The surface this antibody covers is built from helices, a short loop rich in arginine, and neighbouring strands, with charged and polar side chains scattered among small hydrophobic patches. It belongs to our target, a winged helix-turn-helix transcriptional regulator from Streptomyces.

Here is the target: MIGRRWTGSVVQAAGQGARRFSEYRAMIEGISDRLLSQRLKELEAAGLIDRAVVPSTPVQILYQLTPDGQALVDALLPLAQWSQRRSGYRGGSRLPAA

And here is the starting antibody Fv: VH: QVQLQESGPGLVKPSETLSLTCTVSGFSVNLYVYHWVRQAPGKGLEWLGVIGKYITEEYNTPFTSRLTISVDTSKNQFSLKLSSVTAADTAVYYCARGGGNIGSHWGQGTLVTVSS VL: EIVLTQSPDFQSVTPKEKVTITCRASQSVRPYLHWYQQKPDQSPKLLIKHASILESGIPSRFSGSGSGTDFTLTINSLEAEDAATYYCQQNYIYPFTFGQGTKLEIK

Here is the predicted structure of the unmutated complex.
């Protein structure tokens, strides 16, 4: 599941503050709406992202890290930092395909 | 090392616009989301709003008509403008970097006094 | 808007004692409740995220529990340096809100 294309980028986007579907799409370069929807559904089923329907006007659908998802992000941070140092820094850019 | 620092005038006249800037260093402002939070003297914390390069800004309800938060990627900064200020807007203003919450990285805060 | 109500507003505590601070939400915030510490003239400092996850660098005497509407911050053996004001904060839905704060002093 985590090894699938884009899954790492979706988890990282959540860790960086994405909540709305459009925010994930904006943060992740090149992801299609269908694939983003599929990855969010898989992450929800795995208990890593929580999907909340907020009864506001208009209705909001929010995707946030669960406590387990946050623990995963925290565990992956040292690896991500090590990887960025080796492959060259891309800080500030949209997230790559994985 | 992540650093955020607020800057702007410490004194603003009533009815004018309060304008503050938060300078981000150690990482690109395009990463993460950013908040403004304020605290009136002797009072609690009040969330003002959130912005990010790729996110839709949100403002706390009382401020929707007079608050604008913006990002300047070329200067690695984000800013706050609060129009039509009164003495009730006197507060320490904090900028912060968040992920899902307001986060663990805050500026030092800057006191803004609205004086008639 | 979700209102967070902390209890107590103020507590004077002897070092080494266990301290419990509560936060009650006006509606469920699931686990999206966070705790901050603020010392005089300082910025707030994140202690606990997602109700129960200790932030890196925070002493293990701090712990958090709860879900839904009722949350607790516990300091298991109070140190003098823990004198501060404590805030709960929810980020479940906009607008984000803080509790009114709980001030702890050392006797």
């Amino acid at each position: 599941m985590i090894g699938r294309r884009w899954t790492g980028s979706v988890v990282q986007a959540a860790g960086q503050g994405a909540r709305r579907f459009s925010e994930y799409r904006a943060m992740i370069e090149g992801i299609s709406d269908r694939l983003l929807s599929q990855r969010l559904k898989e992450l929800e089923a795995a208990g890593l992202i929580d999907r909340a329907v907020v009864p506001s006007t208009p209705v909001q659908i929010l995707y946030q890290l669960t406590p387990d998802g946050q623990a995963l992000v925290d565990a992956l941070l040292p690896l991500a930092q090590w990887s960025q140092r080796r492959s060259g820094y891309r800080g500030g850019s949209r997230l790559p395909a994985a | 090392q992540v650093q955020l620092q607020e800057s702007g005038p410490g004194l603003v006249k009533p009815s004018e616009t309060l304008s503050l800037t938060c300078t981000v260093s150690g990482f690109s402002v395009n990463l993460y989301v950013y908040h403004w939070v304020r605290q009136a003297p002797g009072k609690g914390l009040e969330w003002l709003g959130v912005i990010g390069k790729y996110i839709t800004e949100e403002y706390n309800t009382p401020f929707t008509s007079r608050l604008t938060i913006s990002v300047d990627t070329s200067k690695n900064q984000f800013s706050l403008k609060l129009s039509s200020v009164t003495a009730a807007d006197t507060a320490v203003y904090y900028c912060a970097r968040g992920g899902g919450n307001i986060g663990s990285h805050w500026g030092q805060g800057t006191l803004v006094t609205v004086s008639s | 808007e979700i209102v967070l109500t902390q209890s107590p507003d103020f507590q004077s505590v002897t070092p080494k004692e266990k301290v419990t601070i509560t936060c009650r939400a006006s509606q469920s915030v699931r686990p999206y409740l966070h705790w901050y510490q603020q010392k005089p003239d300082q910025s707030p400092k994140l202690l606990i995220k997602h109700a129960s996850i200790l932030e890196s660098g925070i002493p293990s005497r701090f712990s958090g529990s709860g879900s839904g509407t009722d949350f607790t911050l516990t300091i298991n053996s109070l140190e003098a340096e823990d004198a501060a004001t404590y805030y709960c904060q929810q980020n479940y839905i906009y607008p984000f809100t803080f509790g009114q704060g709980t001030k702890l002093e050392i006797k």

Every structure and binding effect we discuss is computed rather than measured. Numbering runs sequentially along each chain. Binder residues are marked VH or VL, and unmarked residues are the target's.

## Variant 1

We begin with VL p.Tyr92Asp, in CDR-L3. The tyrosine rests against Ala52, and its backbone hydrogen-bonds to Arg19. The model says the substitution leaves binding about level, so we keep the starting design. Aspartate retains the backbone bond and gives up Ala52, suggesting that this packing contributes little.

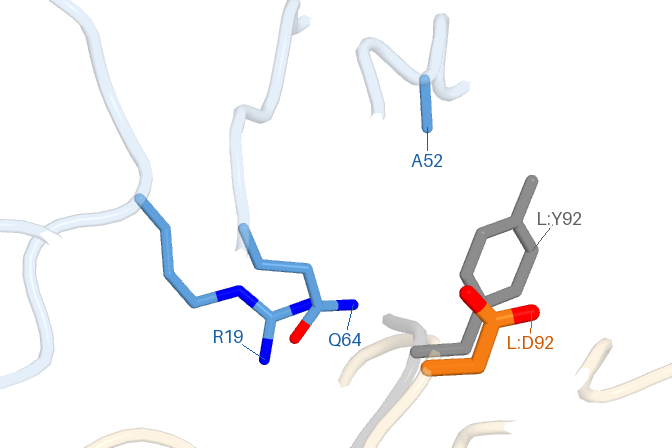
VL p.Tyr92Asp, with the old side chain in gray, the new in orange, and target Arg19, Ala52 and Gln64 in blue. Dashes in these pictures mark polar contacts in a single prediction; the text counts only contacts that most of the models share.

## Variant 2

Now take VL p.Tyr92Asp + p.Tyr94His, adding a change at a tyrosine that only grazes Arg19 and Arg20. Predicted binding comes out far weaker than for the running best. The histidine hydrogen-bonds to Arg19, but packing is lost between VL Tyr32 and Asp50, and between VL Ile93 and Val54. Since aspartate alone is tolerated, the histidine or the combination is probably responsible.

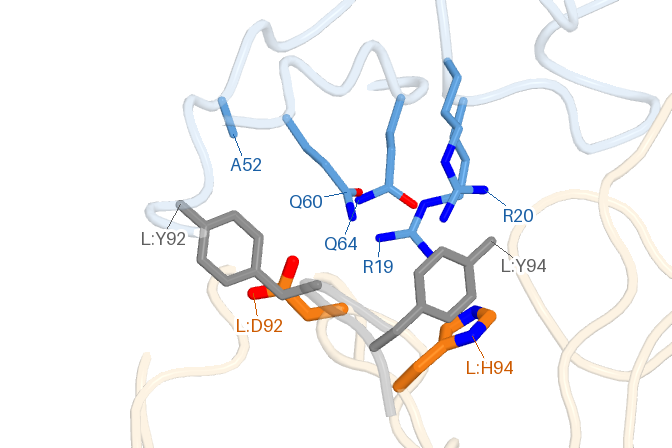
VL p.Tyr92Asp + p.Tyr94His near Arg19, Arg20 and Ala52.

## Variant 3

VH p.Tyr34Leu + p.Lys53Pro changes residues in CDR-H1 and CDR-H2 that have no lasting contact with the target. Computed binding is down against the running best. Neither replacement engages the target, though their neighbours gain contacts with Ser93 and Leu95. The contacts don't explain the decline.

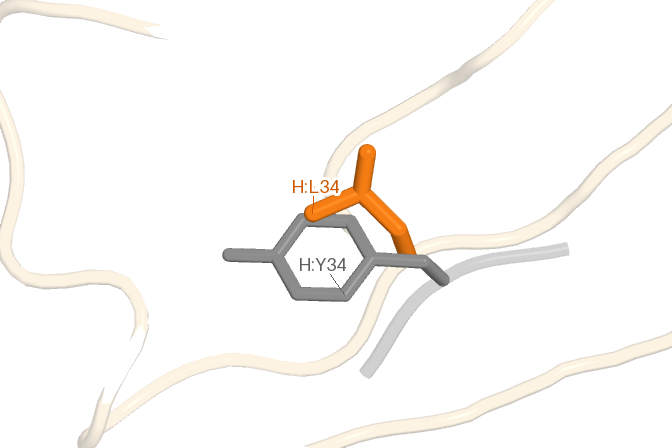
VH p.Tyr34Leu, with no target residue close enough to draw.

## Variant 4

In CDR-H3, VH p.Gly99Ser adds a side chain where glycine just brushes Gly15, Gln16 and Gly17. The model says binding holds about steady, and the running best stands. The binder shifts, serine hydrogen-bonds to Gln70, and VH Gly100 bonds to Gly15, backbone to backbone. VH Tyr32 comes off Gln16, perhaps offsetting the gains.

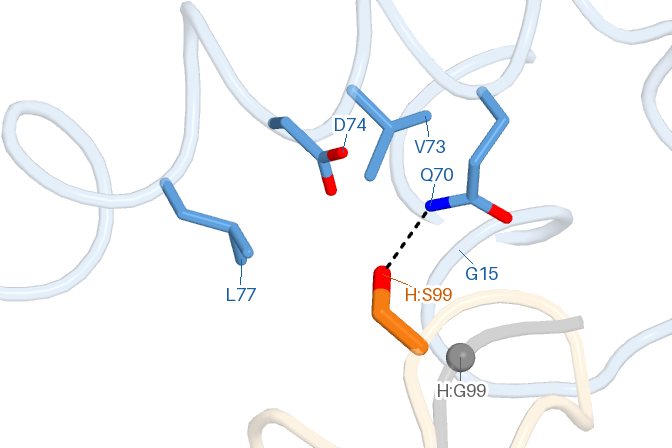
VH p.Gly99Ser near Gly15, Gln70 and Val73, with the old binder laid onto the new pose.

## Variant 5

VH p.Gly99Thr replaces that same lightly engaged glycine. Predicted binding comes out stronger, and this becomes the running best. Again the binder shifts and forms the bonds to Gln70 and Gly15, but threonine also nestles against Gly15 and Val73. Compare it with serine: the extra methyl group probably makes the difference by covering a small hydrophobic patch.

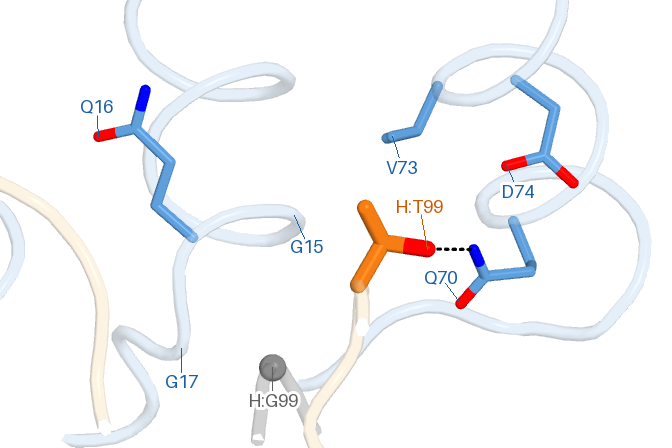
VH p.Gly99Thr near Gly15, Gln70, Val73 and Asp74.

## Variant 6

VL p.Glu55Gln removes a charge from CDR-L2, at a residue with no regular partner on the target. Modelled binding is down relative to the running best. Glutamine finds no partner either, so direct contacts offer no explanation.

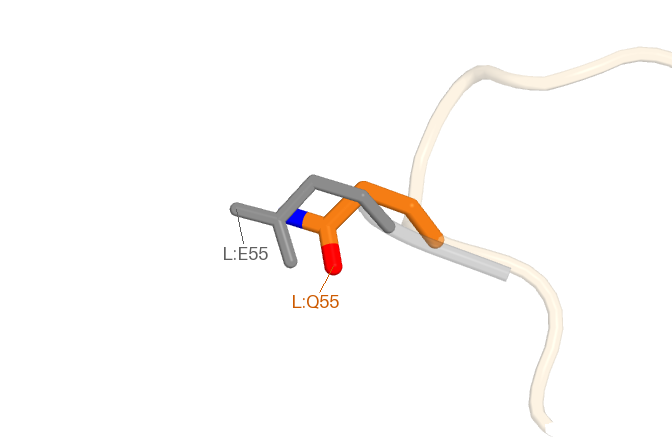
VL p.Glu55Gln, with no target residue within drawing range.

## Variant 7

VH p.Phe27Leu exchanges a CDR-H1 ring that has no persistent target contact. The model says this weakens the interface. Leucine makes no contact of its own, while VH Thr99 loses Gln70 and Val73, and VH Gly100 loses Gly15. The ring may support the loop arrangement that positions CDR-H3.

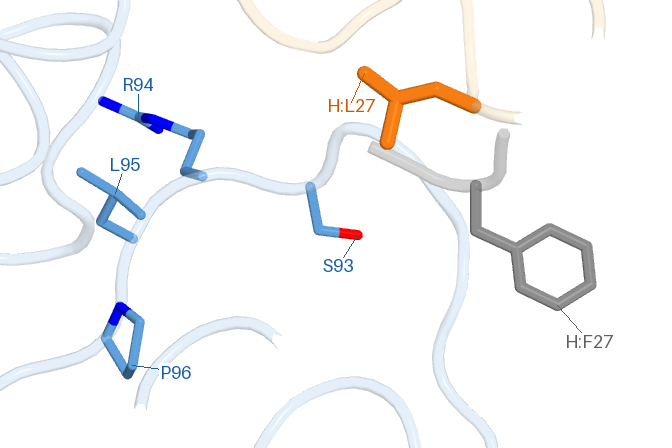
VH p.Phe27Leu near Ser93, Arg94, Leu95 and Pro96.

## Variant 8

Over in CDR-H2, VH p.Tyr54Lys replaces a ring lying against Ala26 and Met27. Predicted binding comes out stronger than for the running best, and we carry lysine forward. It preserves that packing and hydrogen-bonds to the Ala26 backbone, while VH Leu31 picks up Ala80. A flexible hydrocarbon stem ending in a donor plausibly suits this stretch of helix.

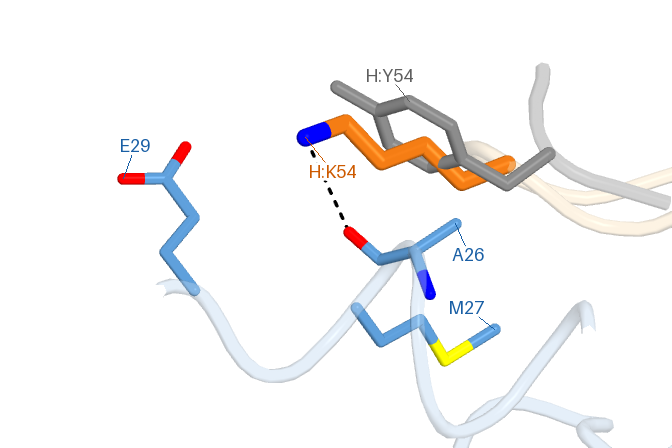
VH p.Tyr54Lys beside Ala26, Met27 and Glu29.

## Variant 9

VH p.Thr99His revisits the threonine, which now sits against Gly15 and Val73 and hydrogen-bonds to Gln70 and Asp74. Computed binding is down. Histidine keeps the packing and reaches Leu77, but loses Asp74 and bonds to Gln70 through its backbone instead. VH Lys54 also loses its bond to Ala26. A compact hydroxyl-bearing side chain seems to fit better than a ring.

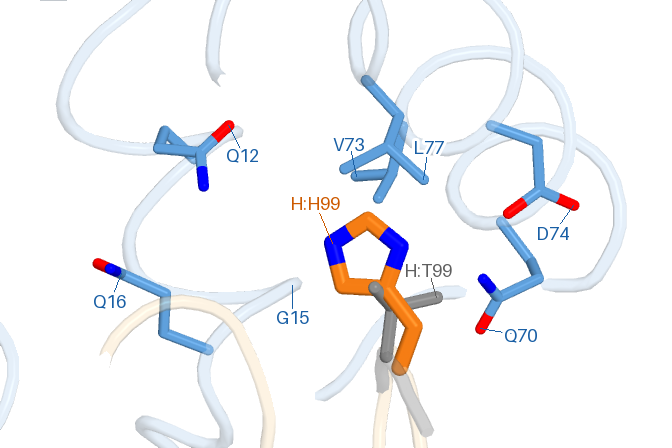
VH p.Thr99His among Gly15, Gln70, Val73, Asp74 and Leu77.

## Variant 10

VH p.Gly52Arg + VL p.Asn91Thr changes both chains. The glycine has no stable contact, and the asparagine's backbone hydrogen-bonds to Arg19. The model says the pair strengthens the interface, so both join the running best. Arginine lies against Gly17, threonine only skims Arg19 and Gln64, and VH Lys54 lets go of Ala26 and Met27. Arginine may fill a gap, but we cannot separate the substitutions' effects.

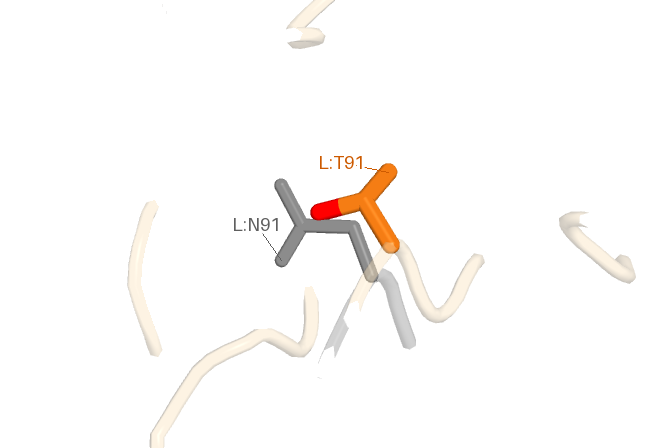
VL p.Asn91Thr, with no target residue near enough to show.

## Variant 11

VL p.Tyr92Phe removes the hydroxyl from a residue that touches Ala52 and now makes backbone bonds to Arg19 and Gln64. Predicted binding comes out about equal to the running best, so tyrosine stays. Phenylalanine keeps those contacts and adds Val54. The hydroxyl appears dispensable.

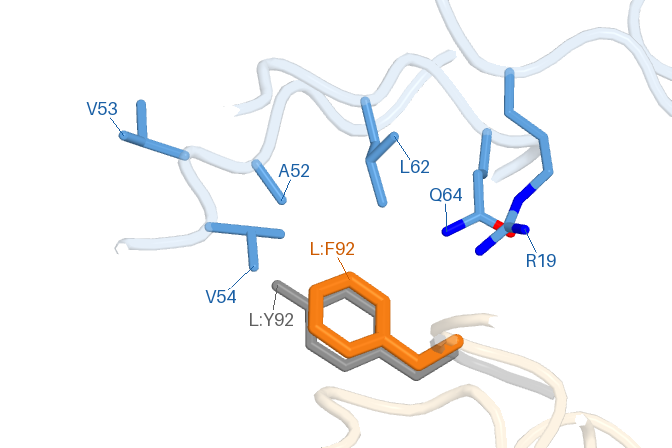
VL p.Tyr92Phe near Arg19, Ala52, Val54 and Gln64.

## Variant 12

VH p.Val33Thr puts a hydroxyl on a CDR-H1 side chain that leans on Gln16. Modelled binding is flat, and we keep valine. Threonine makes the same contact, probably because its shape is so similar, while VH Arg52 trades packing against Gly17 for a hydrogen bond to its backbone.

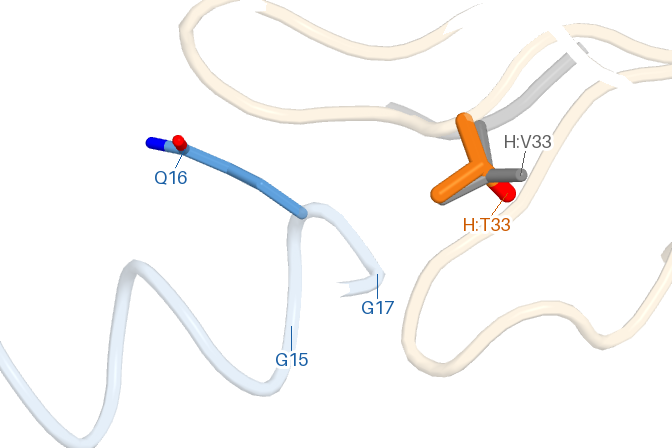
VH p.Val33Thr beside Gly15, Gln16 and Gly17.

## Variant 13

Nearby, VH p.Asn30Ser shortens a residue whose backbone hydrogen-bonds to Gln16. The model says the interface is about as strong as before, and the running best is unchanged. The backbone bond survives, which may explain the tolerance. Serine also bonds to Gln84, and VH Glu58 forms a salt bridge with Arg20, without evident benefit.

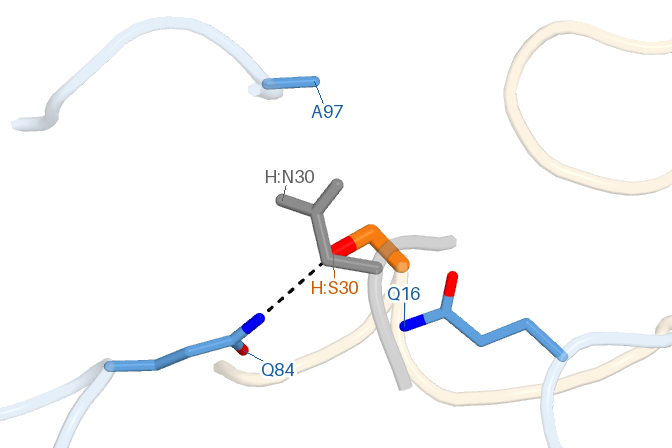
VH p.Asn30Ser near Gln16 and Gln84.

## Variant 14

In CDR-L1, VL p.Arg30Tyr replaces an arginine that touches Ala52 and forms a salt bridge with Asp50. Predicted binding comes out about equal, and arginine stays. Tyrosine makes no lasting contact, and VL Tyr32 loses its bond to Asp50. New hydrogen bonds from VH Arg52 to Gly17 and VL Thr91 to Arg19 may compensate.

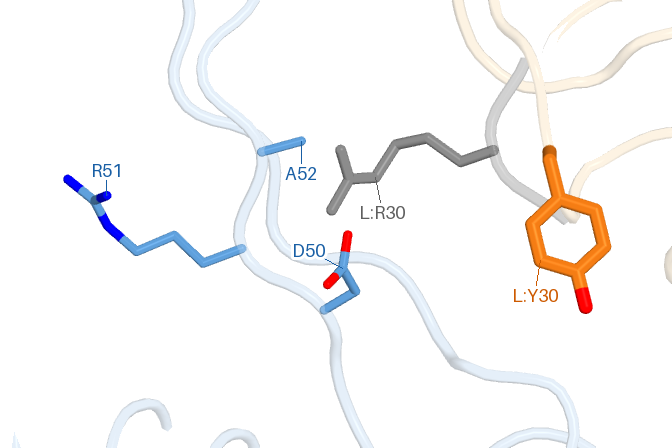
VL p.Arg30Tyr beside Asp50, Arg51 and Ala52.

## Variant 15

VH p.Ile102Ser shrinks a CDR-H3 side chain resting on Gln70. Computed binding is flat against the running best, which we retain. Serine loses touch with the target, but VL Lys49 now packs against Gln70, possibly making up the difference.

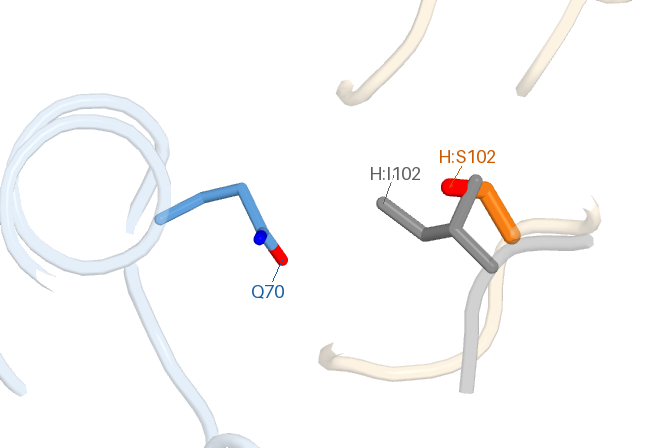
VH p.Ile102Ser near Gln70.

## Variant 16

What about VH p.Asn30Ser + VL p.Tyr92Phe together? The asparagine's backbone bonds to Gln16, and the tyrosine's to Arg19 and Gln64. The model says binding is essentially unchanged, so neither is adopted. Those bonds persist, and the added contacts with Gln84 and Val54 reappear, apparently worth little even in combination.

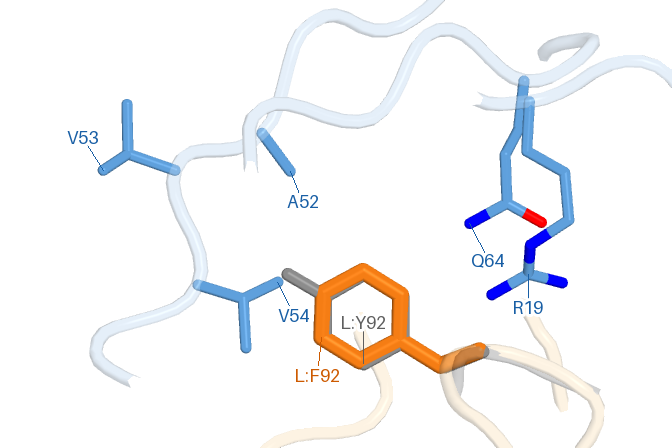
VL p.Tyr92Phe with Arg19, Ala52, Val54 and Gln64.

## Variant 17

VH p.Arg52Glu + p.Asn101Thr reverses the charge lying against Gly17 and replaces an asparagine that grazes Gly17 and Arg19. Predicted binding comes out weaker than for the running best. Glutamate still touches Gly17 but sits close to Glu23, and threonine has no steady partner. Repulsion between the acids is a plausible cause, though neither substitution is tested alone.

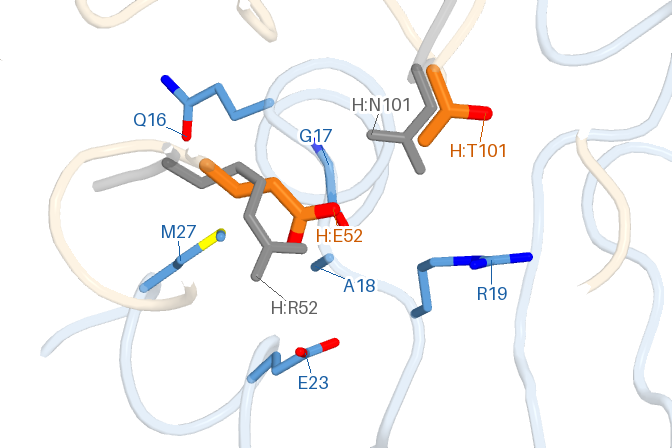
VH p.Arg52Glu + p.Asn101Thr near Gly17, Arg19 and Glu23.

## Variant 18

VL p.Tyr92Pro replaces the tyrosine that touches Ala52 and bonds through its backbone to Arg19 and Gln64. Modelled binding is down. Proline keeps only the Arg19 bond, and VH Leu31 and VH Ile102 lose packing on Leu77 and Gln70, respectively. Aspartate sheds Ala52 without apparent cost, so proline's constrained backbone and missing amide hydrogen are the likelier problem.

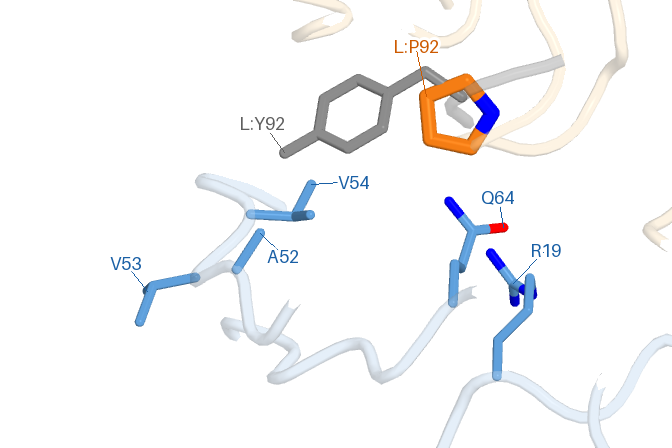
VL p.Tyr92Pro near Arg19, Ala52 and Gln64.

## What this target wants

The best design overall is variant 10, carrying VH p.Gly52Arg + p.Tyr54Lys + p.Gly99Thr and VL p.Asn91Thr. It is predicted to bind far better than the start, with a confidently modelled interface.

Here is its sequence: VH: QVQLQESGPGLVKPSETLSLTCTVSGFSVNLYVYHWVRQAPGKGLEWLGVIRKKITEEYNTPFTSRLTISVDTSKNQFSLKLSSVTAADTAVYYCARGTGNIGSHWGQGTLVTVSS VL: EIVLTQSPDFQSVTPKEKVTITCRASQSVRPYLHWYQQKPDQSPKLLIKHASILESGIPSRFSGSGSGTDFTLTINSLEAEDAATYYCQQTYIYPFTFGQGTKLEIK

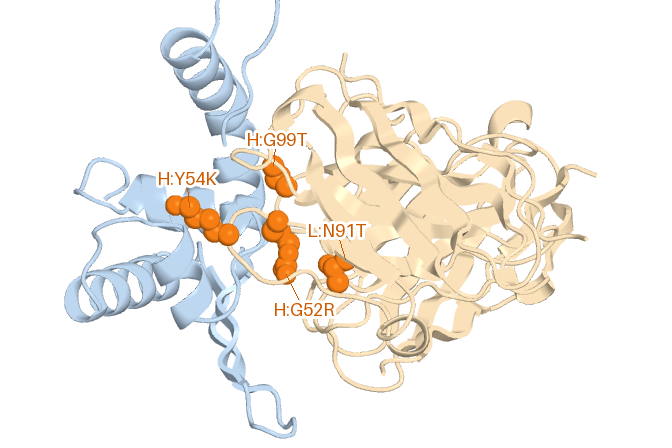
The final complex, with the target pale blue, the binder pale orange, and side chains that differ from the start as orange spheres.

So what do the predictions favor? The clearest preference is threonine at VH 99, small and branched enough to fit against Gly15 and Val73, with a hydroxyl for Gln70 and Asp74. They favor lysine over tyrosine at VH 54, although its contacts do not persist, and VH Arg52 together with VL Thr91.

Around these, hydrophobic and aromatic residues cover the helices: VH Leu31 and VH Tyr32 at Leu77, VH Ile55 at Met27, and VL His50 and VL Ile53 at Pro67. VL Tyr32 hydrogen-bonds to Asp50, and VL Lys49 supplies a positive charge for Asp74. VL 92 seems to work mainly through its backbone, tolerating aspartate or phenylalanine.

The predictions argue against proline at VL 92 and histidine at VH 99. On the evidence of paired substitutions only, they also discourage an acid at VH 52, histidine at VL 94, and VH Leu34 with VH Pro53. And they favor keeping VH Phe27 and VL Glu55, even though neither holds the target directly.